# Design review: an antibody Fv against a bacterial DUF2200 domain-containing protein

Target sequence: MNARLFAMRFADLYPAYVNKAEGKGRTRDEVDTIIAYATGVSSEDLHALVEDPESSTTVGEFFDQATLPANAHLITGSVCGVKVQEVDDPTMKKIRILDELIDELAKGKAMEKILR

Starting Fv, with heavy (HC) and light (LC) chains each numbered sequentially: VH: DVQLQESGPSLVKPSQTLSLTCSVTGDISLVPILSWIRKFPGNRLEYMGYVDEDGDTYYNPSLKSRISITRDTSKNQYYLDLNSVTTEDTATYYCANTFLDYWGQGTLVTVSA VL: DIVLTQSPATLSVTPGNSVSLSCRASQSVIAPRHWYQQKSHESPRLLIKALDKLVSGIPSRFSGSGSGTDFTLSINSVETEDFGMYFCQQEDGDRLTFGGGTKLEIK

In silico complex, binder last:
């Protein structure tokens, strides 16, 4: 039940992560660090993707290729009323894991605690 | 470029099913997902749901027990059925593509006894 | 759930002046945010996507900005064709929420 979200350009979703964090006084650099941690995508590749107005990489493609960190099983919590650890779709689970980490950043959690 | 056009009855009685068709012409590759949106009197917009290329759907939870969105790929037509309507379902109904950058012209449906 | 509150409800402006339309989300969520225009007897028209990205074909006098729960549509030097309704919208997964609208009218 995720077809619209997966079809969205990742470059069009990315500002929402930054906006949430900056609304609580956190920085884009912190967001980019968390994305790199959660997905295995280098900061260089992330910037090339989100800064290219012609990028066609979709959210589904970006997260399908993502490699979760070794400690991903330690990332629990609820996003949109759903516990992250209970998400069945592997791609959607990666999205919700990142959502949880950005929510923790916005709530003021220290980076070393976020980056388990 | 793509064109979307809503059609169906303009008047429906309470407790009946509201049934609308969206016809898509032009570059149909621009509509891999077809959405329905309605605008109530007083300018409130409500996203109703979508159907995708595989026939899978998303429905707004407020409508979930009453709504059905389907498609006929051979005709490039999409259908909205809303069961058990009341006067509060009076609205202008629109179809739109995946990210709501192409819209139909809308069709006003009045629910009245 | 999440409510988008637009202010003001009605904005009267003389053509040539600049305006800002406000939208506030009731909760801080990770959500792409968009703006639409709807003129009388027309369908909604997407103006700004993903907070600040101008849609192809939309005049450059339109711009979007914001952070956190607050986002803004700005119109620099309003033209007579700009009068009508403006709606903000955000996405939260498959849930799409629209604001109640701001009417932009001639002063």
């Amino acid at each position: 039940m995720n077809a619209r979200l997966f079809a969205m350009r990742f470059a069009d979703l990315y500002p929402a992560y930054v906006n949430k964090a900056e609304g609580k006084g956190r920085t884009r650099d912190e967001v980019d660090t968390i994305i790199a941690y959660a997905t295995g995508v280098s900061s260089e590749d992330l910037h090339a993707l989100v800064e290219d107005p012609e990028s066609s990489t979709t959210v589904g493609e970006f997260f399908d290729q993502a490699t979760l960190p070794a400690n991903a099983h330690l990332i629990t919590g609820s996003v949109c009323g759903v516990k992250v650890q209970e998400v069945d779709d592997p791609t959607m689970k990666k999205i919700r894991i990142l959502d949880e980490l950005i929510d923790e950043l916005a709530k003021g959690k220290a980076m070393e605690k976020i980056l388990r | 470029d793509v064109q979307l056009q809503e059609s169906g009855p303009s008047l429906v009685k309470p407790s009946q099913t509201l049934s609308l068709t969206c016809s898509v012409t032009g570059d149909i590759s621009l509509v891999p997902i077809l959405s329905w949106i309605r605008k109530f009197p007083g300018n409130r917009l409500e996203y109703m749901g979508y159907v995708d290329e595989d026939g899978d759907t998303y429905y707004n939870p407020s409508l979930k027990s009453r709504i059905s969105i389907t498609r006929d790929t051979s005709k490039n037509q999409y259908y909205l059925d809303l069961n058990s309507v009341t006067t509060e379902d009076t609205a202008t109904y629109y179809c739109a593509n995946t990210f709501l950058d192409y819209w139909g012209q809308g069709t006003l449906v009045t629910v009245s006894a | 759930d999440i409510v988008l509150t637009q202010s003001p409800a009605t904005l009267s402006v003389t053509p040539g002046n600049s305006v800002s339309l406000s939208c506030r989300a009731s909760q801080s969520v990770i959500a792409p945010r968009h703006w639409y225009q709807q003129k009388s007897h027309e369908s909604p028209r997407l103006l700004i996507k993903a907070l600040d990205k101008l849609v192809s074909g939309i005049p450059s006098r339109f711009s979007g900005s914001g952070s956190g729960t607050d986002f803004t549509l700005s119109i620099n030097s309003v033209e007579t064709e700009d009068f009508g309704m403006y709606f903000c919208q955000q996405e939260d997964g498959d849930r799409l929420t629209f604001g109640g609208g701001t009417k932009l009218e001639i002063k």

All structures and changes in binding described here are computed predictions, not measurements.

## Trial 1

The mutation is LC glycine 93 to tyrosine, in CDR-L3, where the glycine only grazes target Arg4. It is predicted to enhance affinity, and the variant becomes the reference.

Tyr93 lies against target Leu5, Met92 and Arg96 and hydrogen-bonds to Arg96 and Asp99. The gain probably comes from filling unused space with a ring that also carries a polar tip.

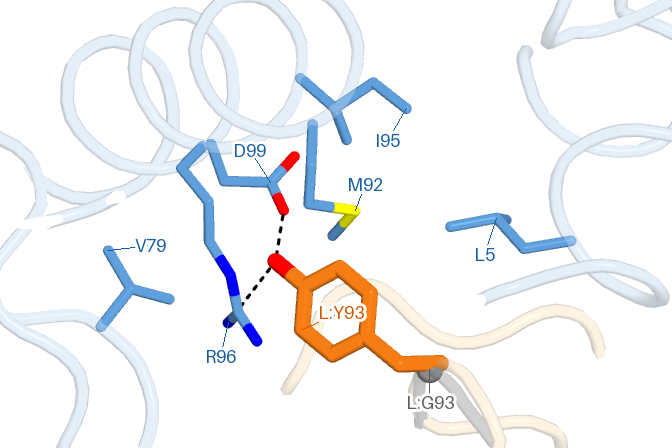
LC glycine 93 to tyrosine near target Leu5, Met92, Arg96 and Asp99, with the old residue gray, the new one orange and the target's residues blue. These views use one predicted model apiece and draw its polar contacts as dashes; the text follows the consensus of the predictions, so the two can differ.

## Trial 2

LC arginine 33 to isoleucine is paired with LC glutamate 91 to aspartate. Arg33, in CDR-L1, has no persistent target contact, while Glu91, in CDR-L3, forms a salt bridge with target Arg4. Relative to the reference, the pair makes a far poorer predicted binder and is dropped.

Asp91 keeps the bridge, and Ile33 likewise makes no lasting contact. Nearby, LC Ser28 loses its hydrogen bond to target Lys20 and LC Ile30 leaves target Ala16, suggesting that CDR-L1 shifts.

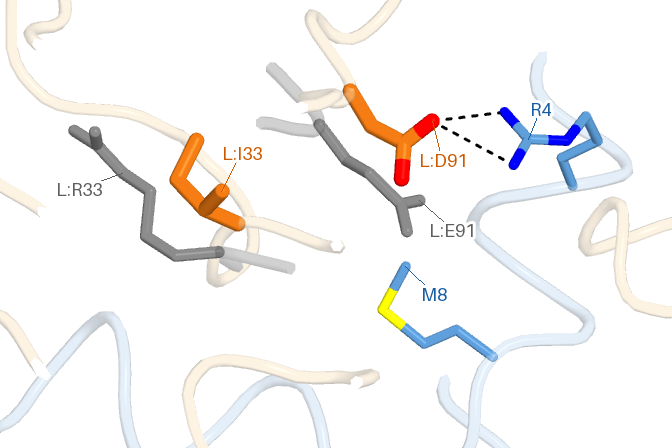
LC glutamate 91 to aspartate and arginine 33 to isoleucine, with target Arg4 and Met8.

## Trial 3

HC isoleucine 33 to tryptophan accompanies LC glutamate 91 to serine. Ile33, in CDR-H1, rests on target Ala3 and Arg4, the arginine that Glu91 bridges. The variant is expected to bind far less tightly than the reference.

No reliable bound structure emerges. Added bulk and a lost counter-charge could each disturb the site around target Arg4, but their effects cannot be separated.

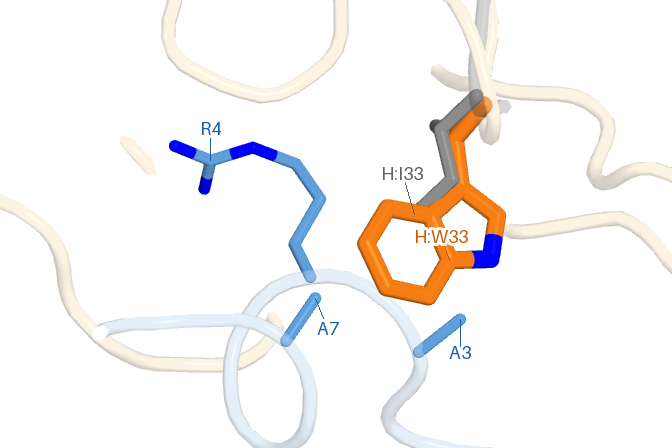
HC isoleucine 33 to tryptophan, overlaid on the reference pose beside target Ala3, Arg4 and Ala7.

## Trial 4

LC glutamate 91 to aspartate, made alone, shortens the salt-bridge partner of target Arg4. The prediction classes it as affinity-enhancing, and it joins LC Tyr93 in the reference.

Asp91 retains the bridge and adds contact with target Met8, so the shorter acid seems to fit better. This implicates the LC Arg33 replacement in trial 2, perhaps because that arginine supports the binding loops.

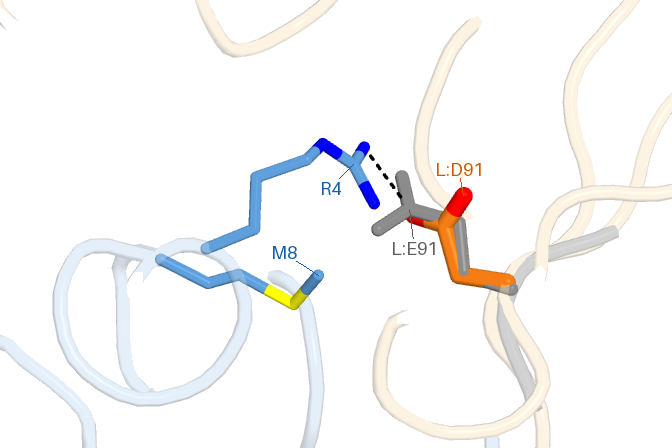
LC glutamate 91 to aspartate, with target Arg4 and Met8.

## Trial 5

This trial combines LC proline 32 to glutamine with LC lysine 53 to glutamate. Pro32, in CDR-L1, sits against target Met8 and Leu13. Lys53, in CDR-L2, bridges to target Asp12 and hydrogen-bonds to the Ala11 backbone, although it lies near the positive Arg9. The result is a far poorer predicted binder than the reference.

Gln32 gives up target Leu13 for Asp12, Glu53 brings negative charge beside that aspartate, and LC Lys49 loses its own bridge to it. Repulsion and lost nonpolar packing may both contribute.

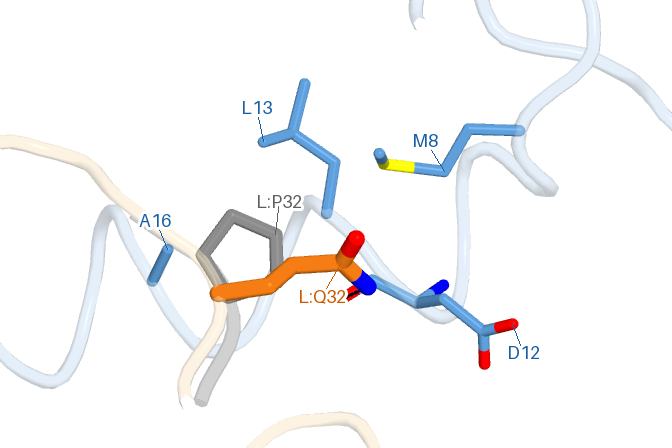
LC proline 32 to glutamine, with target Met8, Asp12, Leu13 and Ala16.

## Trial 6

LC tyrosine 93 to tryptophan enlarges the ring that meets target Leu5, Met92, Arg96 and Asp99. The variant is modelled to bind less tightly, so tyrosine stays.

Trp93 still touches target Leu5 and Arg96, and its backbone bonds to Asn2. However, the Met92 contact and the hydrogen bonds to Arg96 and Asp99 disappear. Tyrosine's shape and hydroxyl appear better matched to this partly polar patch.

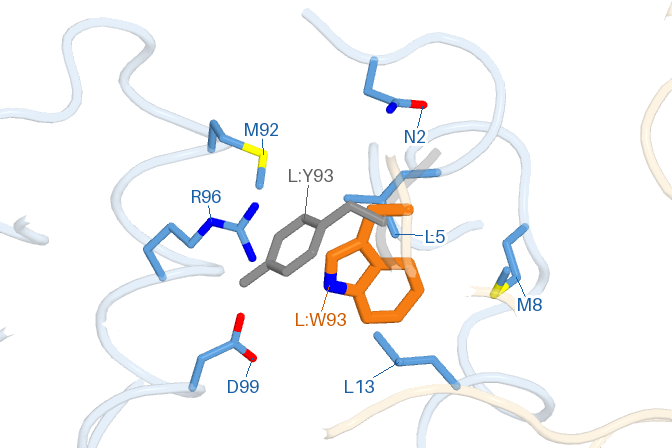
LC tyrosine 93 to tryptophan, with target Asn2, Leu5, Met92, Arg96 and Asp99.

## Trial 7

HC isoleucine 33 to tyrosine comes with LC aspartate 94 to asparagine. Ile33 contacts target Ala3 and Arg4. Asp94, in CDR-L3, touches target Asn2 and Arg4 and hydrogen-bonds to the backbone from Ala3 to Leu5. The pair is predicted to be strongly affinity-reducing.

The binding pose is uncertain, so contacts cannot explain the loss. An aromatic ring may crowd HC position 33, as in trial 3, or neutral asparagine may suit the start of the target helix less well than aspartate.

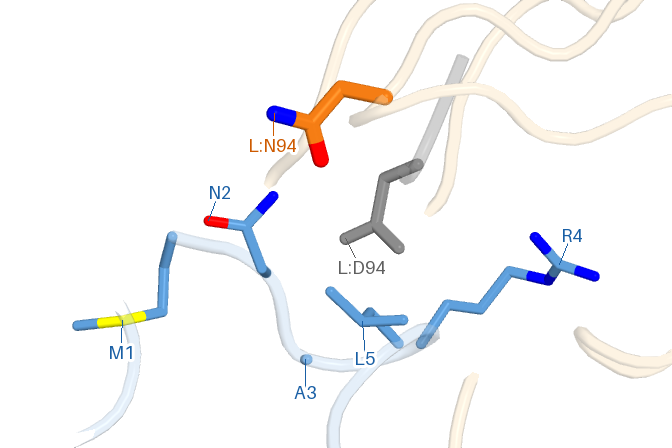
LC aspartate 94 to asparagine, overlaid on the reference pose beside target Met1 through Leu5.

## Trial 8

The mutations are LC isoleucine 30 to arginine and LC lysine 49 to glutamate. Ile30, in CDR-L1, nestles among target Ala16, Tyr17, Lys20, Asp99 and Ile102. Framework Lys49 bridges to target Asp12, near Arg9. Relative to the reference, computed binding is far poorer.

The complex cannot be placed with confidence. Putting charge into a largely nonpolar pocket and facing target Asp12 with an acid are both plausible causes.

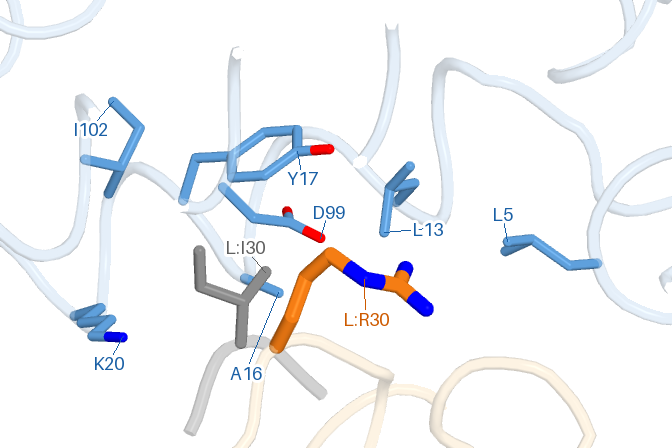
LC isoleucine 30 to arginine, with target Ala16, Tyr17, Lys20, Asp99 and Ile102.

## Trial 9

LC proline 32 to asparagine changes only the residue lying on target Met8 and Leu13. This variant is expected to bind far less tightly than the reference.

Asn32 hydrogen-bonds to the target Asp12 backbone but loses proline's packing, and LC Asp91 also parts from target Met8. As with glutamine, an amide seems a poor exchange for a rigid, nonpolar ring.

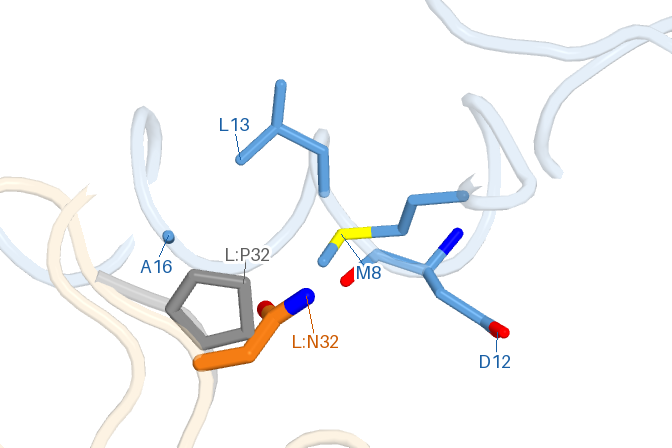
LC proline 32 to asparagine, with target Met8, Asp12, Leu13 and Ala16.

## Trial 10

LC isoleucine 30 to phenylalanine puts an aromatic ring where isoleucine meets target Ala16, Tyr17, Lys20, Asp99 and Ile102. The prediction is a large reduction in affinity.

Phe30 reaches target Val79 but leaves Ala16 and Ile102, and LC Ser28 loses its hydrogen bond to target Lys20. The pocket apparently selects for shape as well as hydrophobicity.

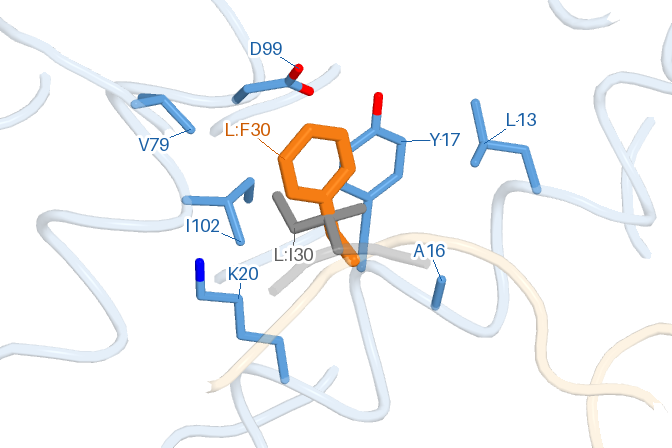
LC isoleucine 30 to phenylalanine, with target Ala16, Tyr17, Lys20, Val79 and Ile102.

## Trial 11

LC alanine 50 to asparagine alters a small CDR-L2 residue that abuts target Asp12. Compared with the reference, it gives a far poorer predicted binder.

Asn50 still touches target Asp12, but the salt bridge from LC Lys49 is gone. The amide may interfere with its neighbour's pairing.

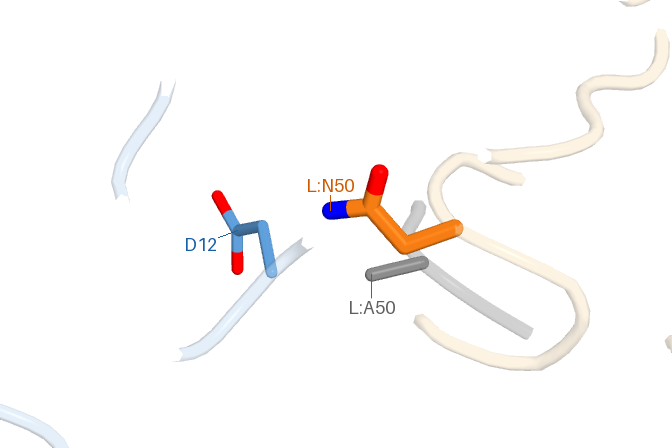
LC alanine 50 to asparagine, with target Asp12.

## Trial 12

HC phenylalanine 99 to arginine replaces the CDR-H3 ring covering target Arg4, Ala7 and Met8. The variant is modelled to bind far less tightly than the reference.

Arg99 hydrogen-bonds to the target Ala7 backbone and lies against Arg9. The likely costs are lost aromatic packing and extra positive charge beside target arginines.

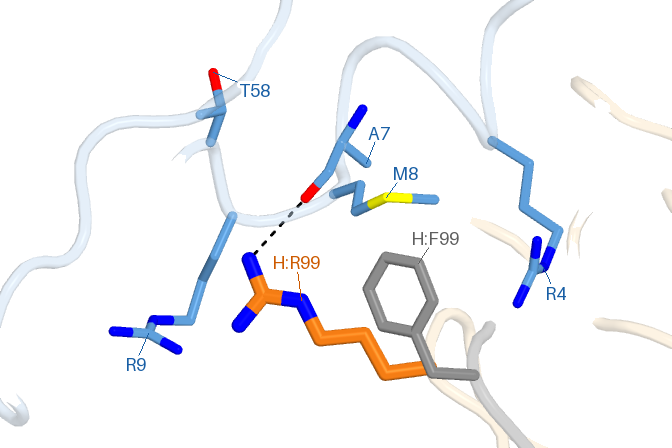
HC phenylalanine 99 to arginine, with target Arg4, Ala7, Met8 and Arg9.

## Trial 13

LC proline 32 to isoleucine is combined with LC tyrosine 93 to tryptophan. Pro32 touches target Met8 and Leu13, and Tyr93 engages target Leu5, Met92, Arg96 and Asp99. The prediction classes the pair as affinity-reducing.

Ile32 preserves proline's contacts. Trp93 keeps target Leu5 and Asp99 and gains Leu13, but loses Met92 and Arg96. The setback resembles that of tryptophan alone, hinting that LC position 32 tolerates a nonpolar replacement better than an amide.

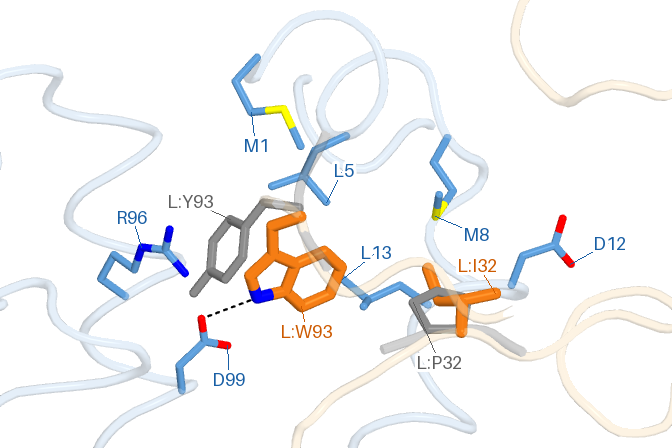
LC tyrosine 93 to tryptophan and proline 32 to isoleucine, with target Leu5, Met8, Leu13, Arg96 and Asp99.

## Trial 14

LC arginine 95 to glutamine removes a CDR-L3 charge that only brushes target Cys80. It gives a roughly equivalent predicted binder, and the reference keeps arginine.

Gln95 makes no lasting target contact, consistent with a position that contributes little.

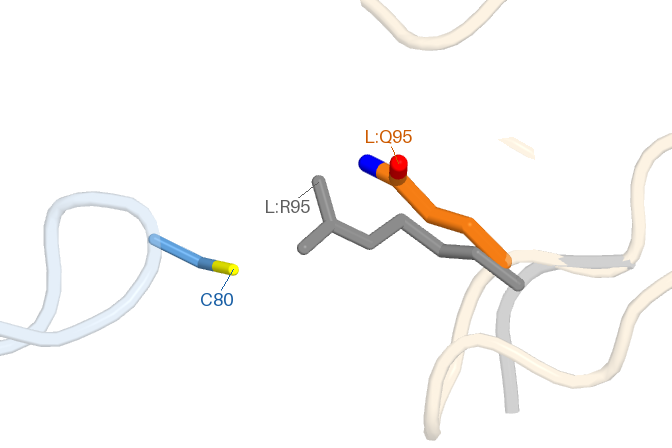
LC arginine 95 to glutamine, with target Cys80.

## Trial 15

LC alanine 50 to tyrosine replaces the methyl group beside target Asp12 with an aromatic side chain. The variant is expected to bind less tightly than the reference.

Tyr50 keeps target Asp12 and adds Met8, but LC Ser28 loses its bond to target Lys20 and HC Asp52 leaves target Ala3. Both replacements for Ala50 seem to disturb other contacts. Size alone is not the explanation, since asparagine fares worse.

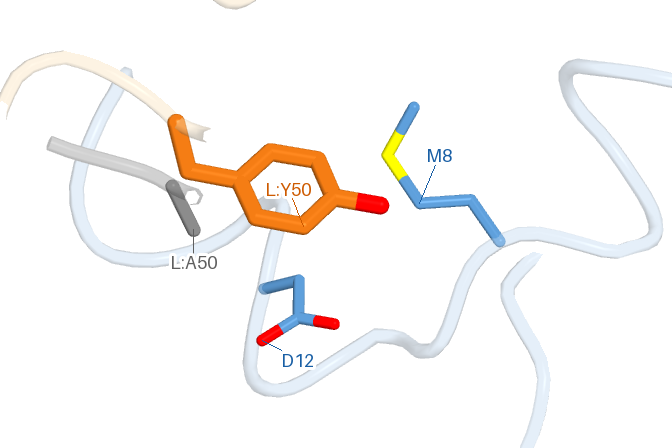
LC alanine 50 to tyrosine, with target Met8 and Asp12.

## Trial 16

LC aspartate 92 to tyrosine and LC leucine 96 to valine both fall in CDR-L3. Asp92 scarcely reaches target Cys80, while Leu96 rests against target Arg4. The pair is predicted to enhance affinity and enters the reference.

Tyr92 settles onto target Cys80, while Val96 retains only marginal contact with Arg4. LC Tyr93 gains target Ile95, and LC Ile30 loses target Asp99. New aromatic packing could explain the gain, but neither mutation is tested alone.

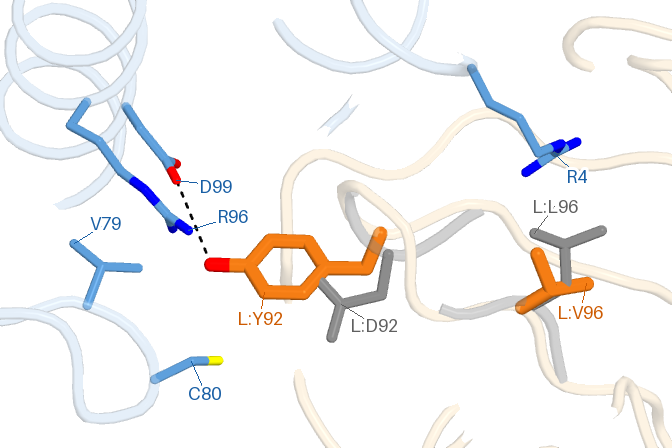
LC aspartate 92 to tyrosine and leucine 96 to valine, with target Arg4, Val79, Cys80, Arg96 and Asp99.

## Final design

The best design comes from trial 16 and carries LC Asp91, Tyr92, Tyr93 and Val96, all in CDR-L3. Its predicted binding is far better than that of the starting Fv.

Final sequence: VH: DVQLQESGPSLVKPSQTLSLTCSVTGDISLVPILSWIRKFPGNRLEYMGYVDEDGDTYYNPSLKSRISITRDTSKNQYYLDLNSVTTEDTATYYCANTFLDYWGQGTLVTVSA VL: DIVLTQSPATLSVTPGNSVSLSCRASQSVIAPRHWYQQKSHESPRLLIKALDKLVSGIPSRFSGSGSGTDFTLSINSVETEDFGMYFCQQDYYDRVTFGGGTKLEIK

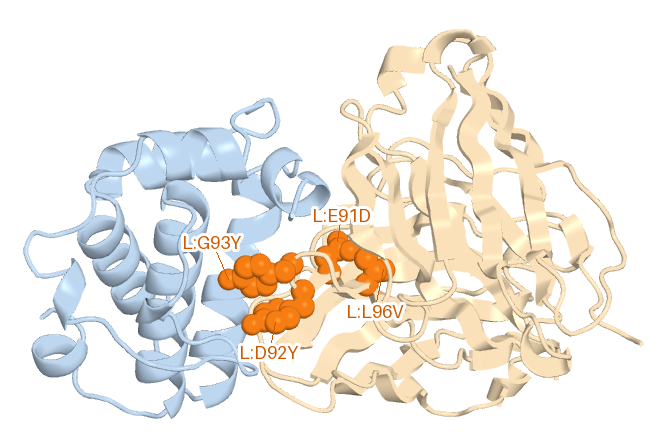
The final complex, with the target pale blue, the binder pale orange and side chains that differ from the start as orange spheres.

## What this target wants from a binder

Around target Arg4 and Met8, the predictions favor a short acid at LC 91 and nonpolar packing from HC Phe99 and LC Pro32. They favor tyrosine over glycine or tryptophan at LC 93, where the final design covers target Leu5, Met92, Ile95 and Arg96 and hydrogen-bonds to Asp99. LC Tyr92 and Val96 are supported as a pair.

Along the target helix from Asp12 to Lys20, the preferred arrangement is a branched aliphatic residue at LC 30, alanine at LC 50, and lysines at LC 49 and 53 facing the aspartate. LC Arg33 appears worth keeping despite its lack of direct contact.

The predictions disfavor amides at LC 32, phenylalanine at LC 30, asparagine or tyrosine at LC 50, and arginine at HC 99. Acids near target Asp12, arginine at LC 30 and large aromatics at HC 33 also look risky, although that evidence comes only from paired mutations.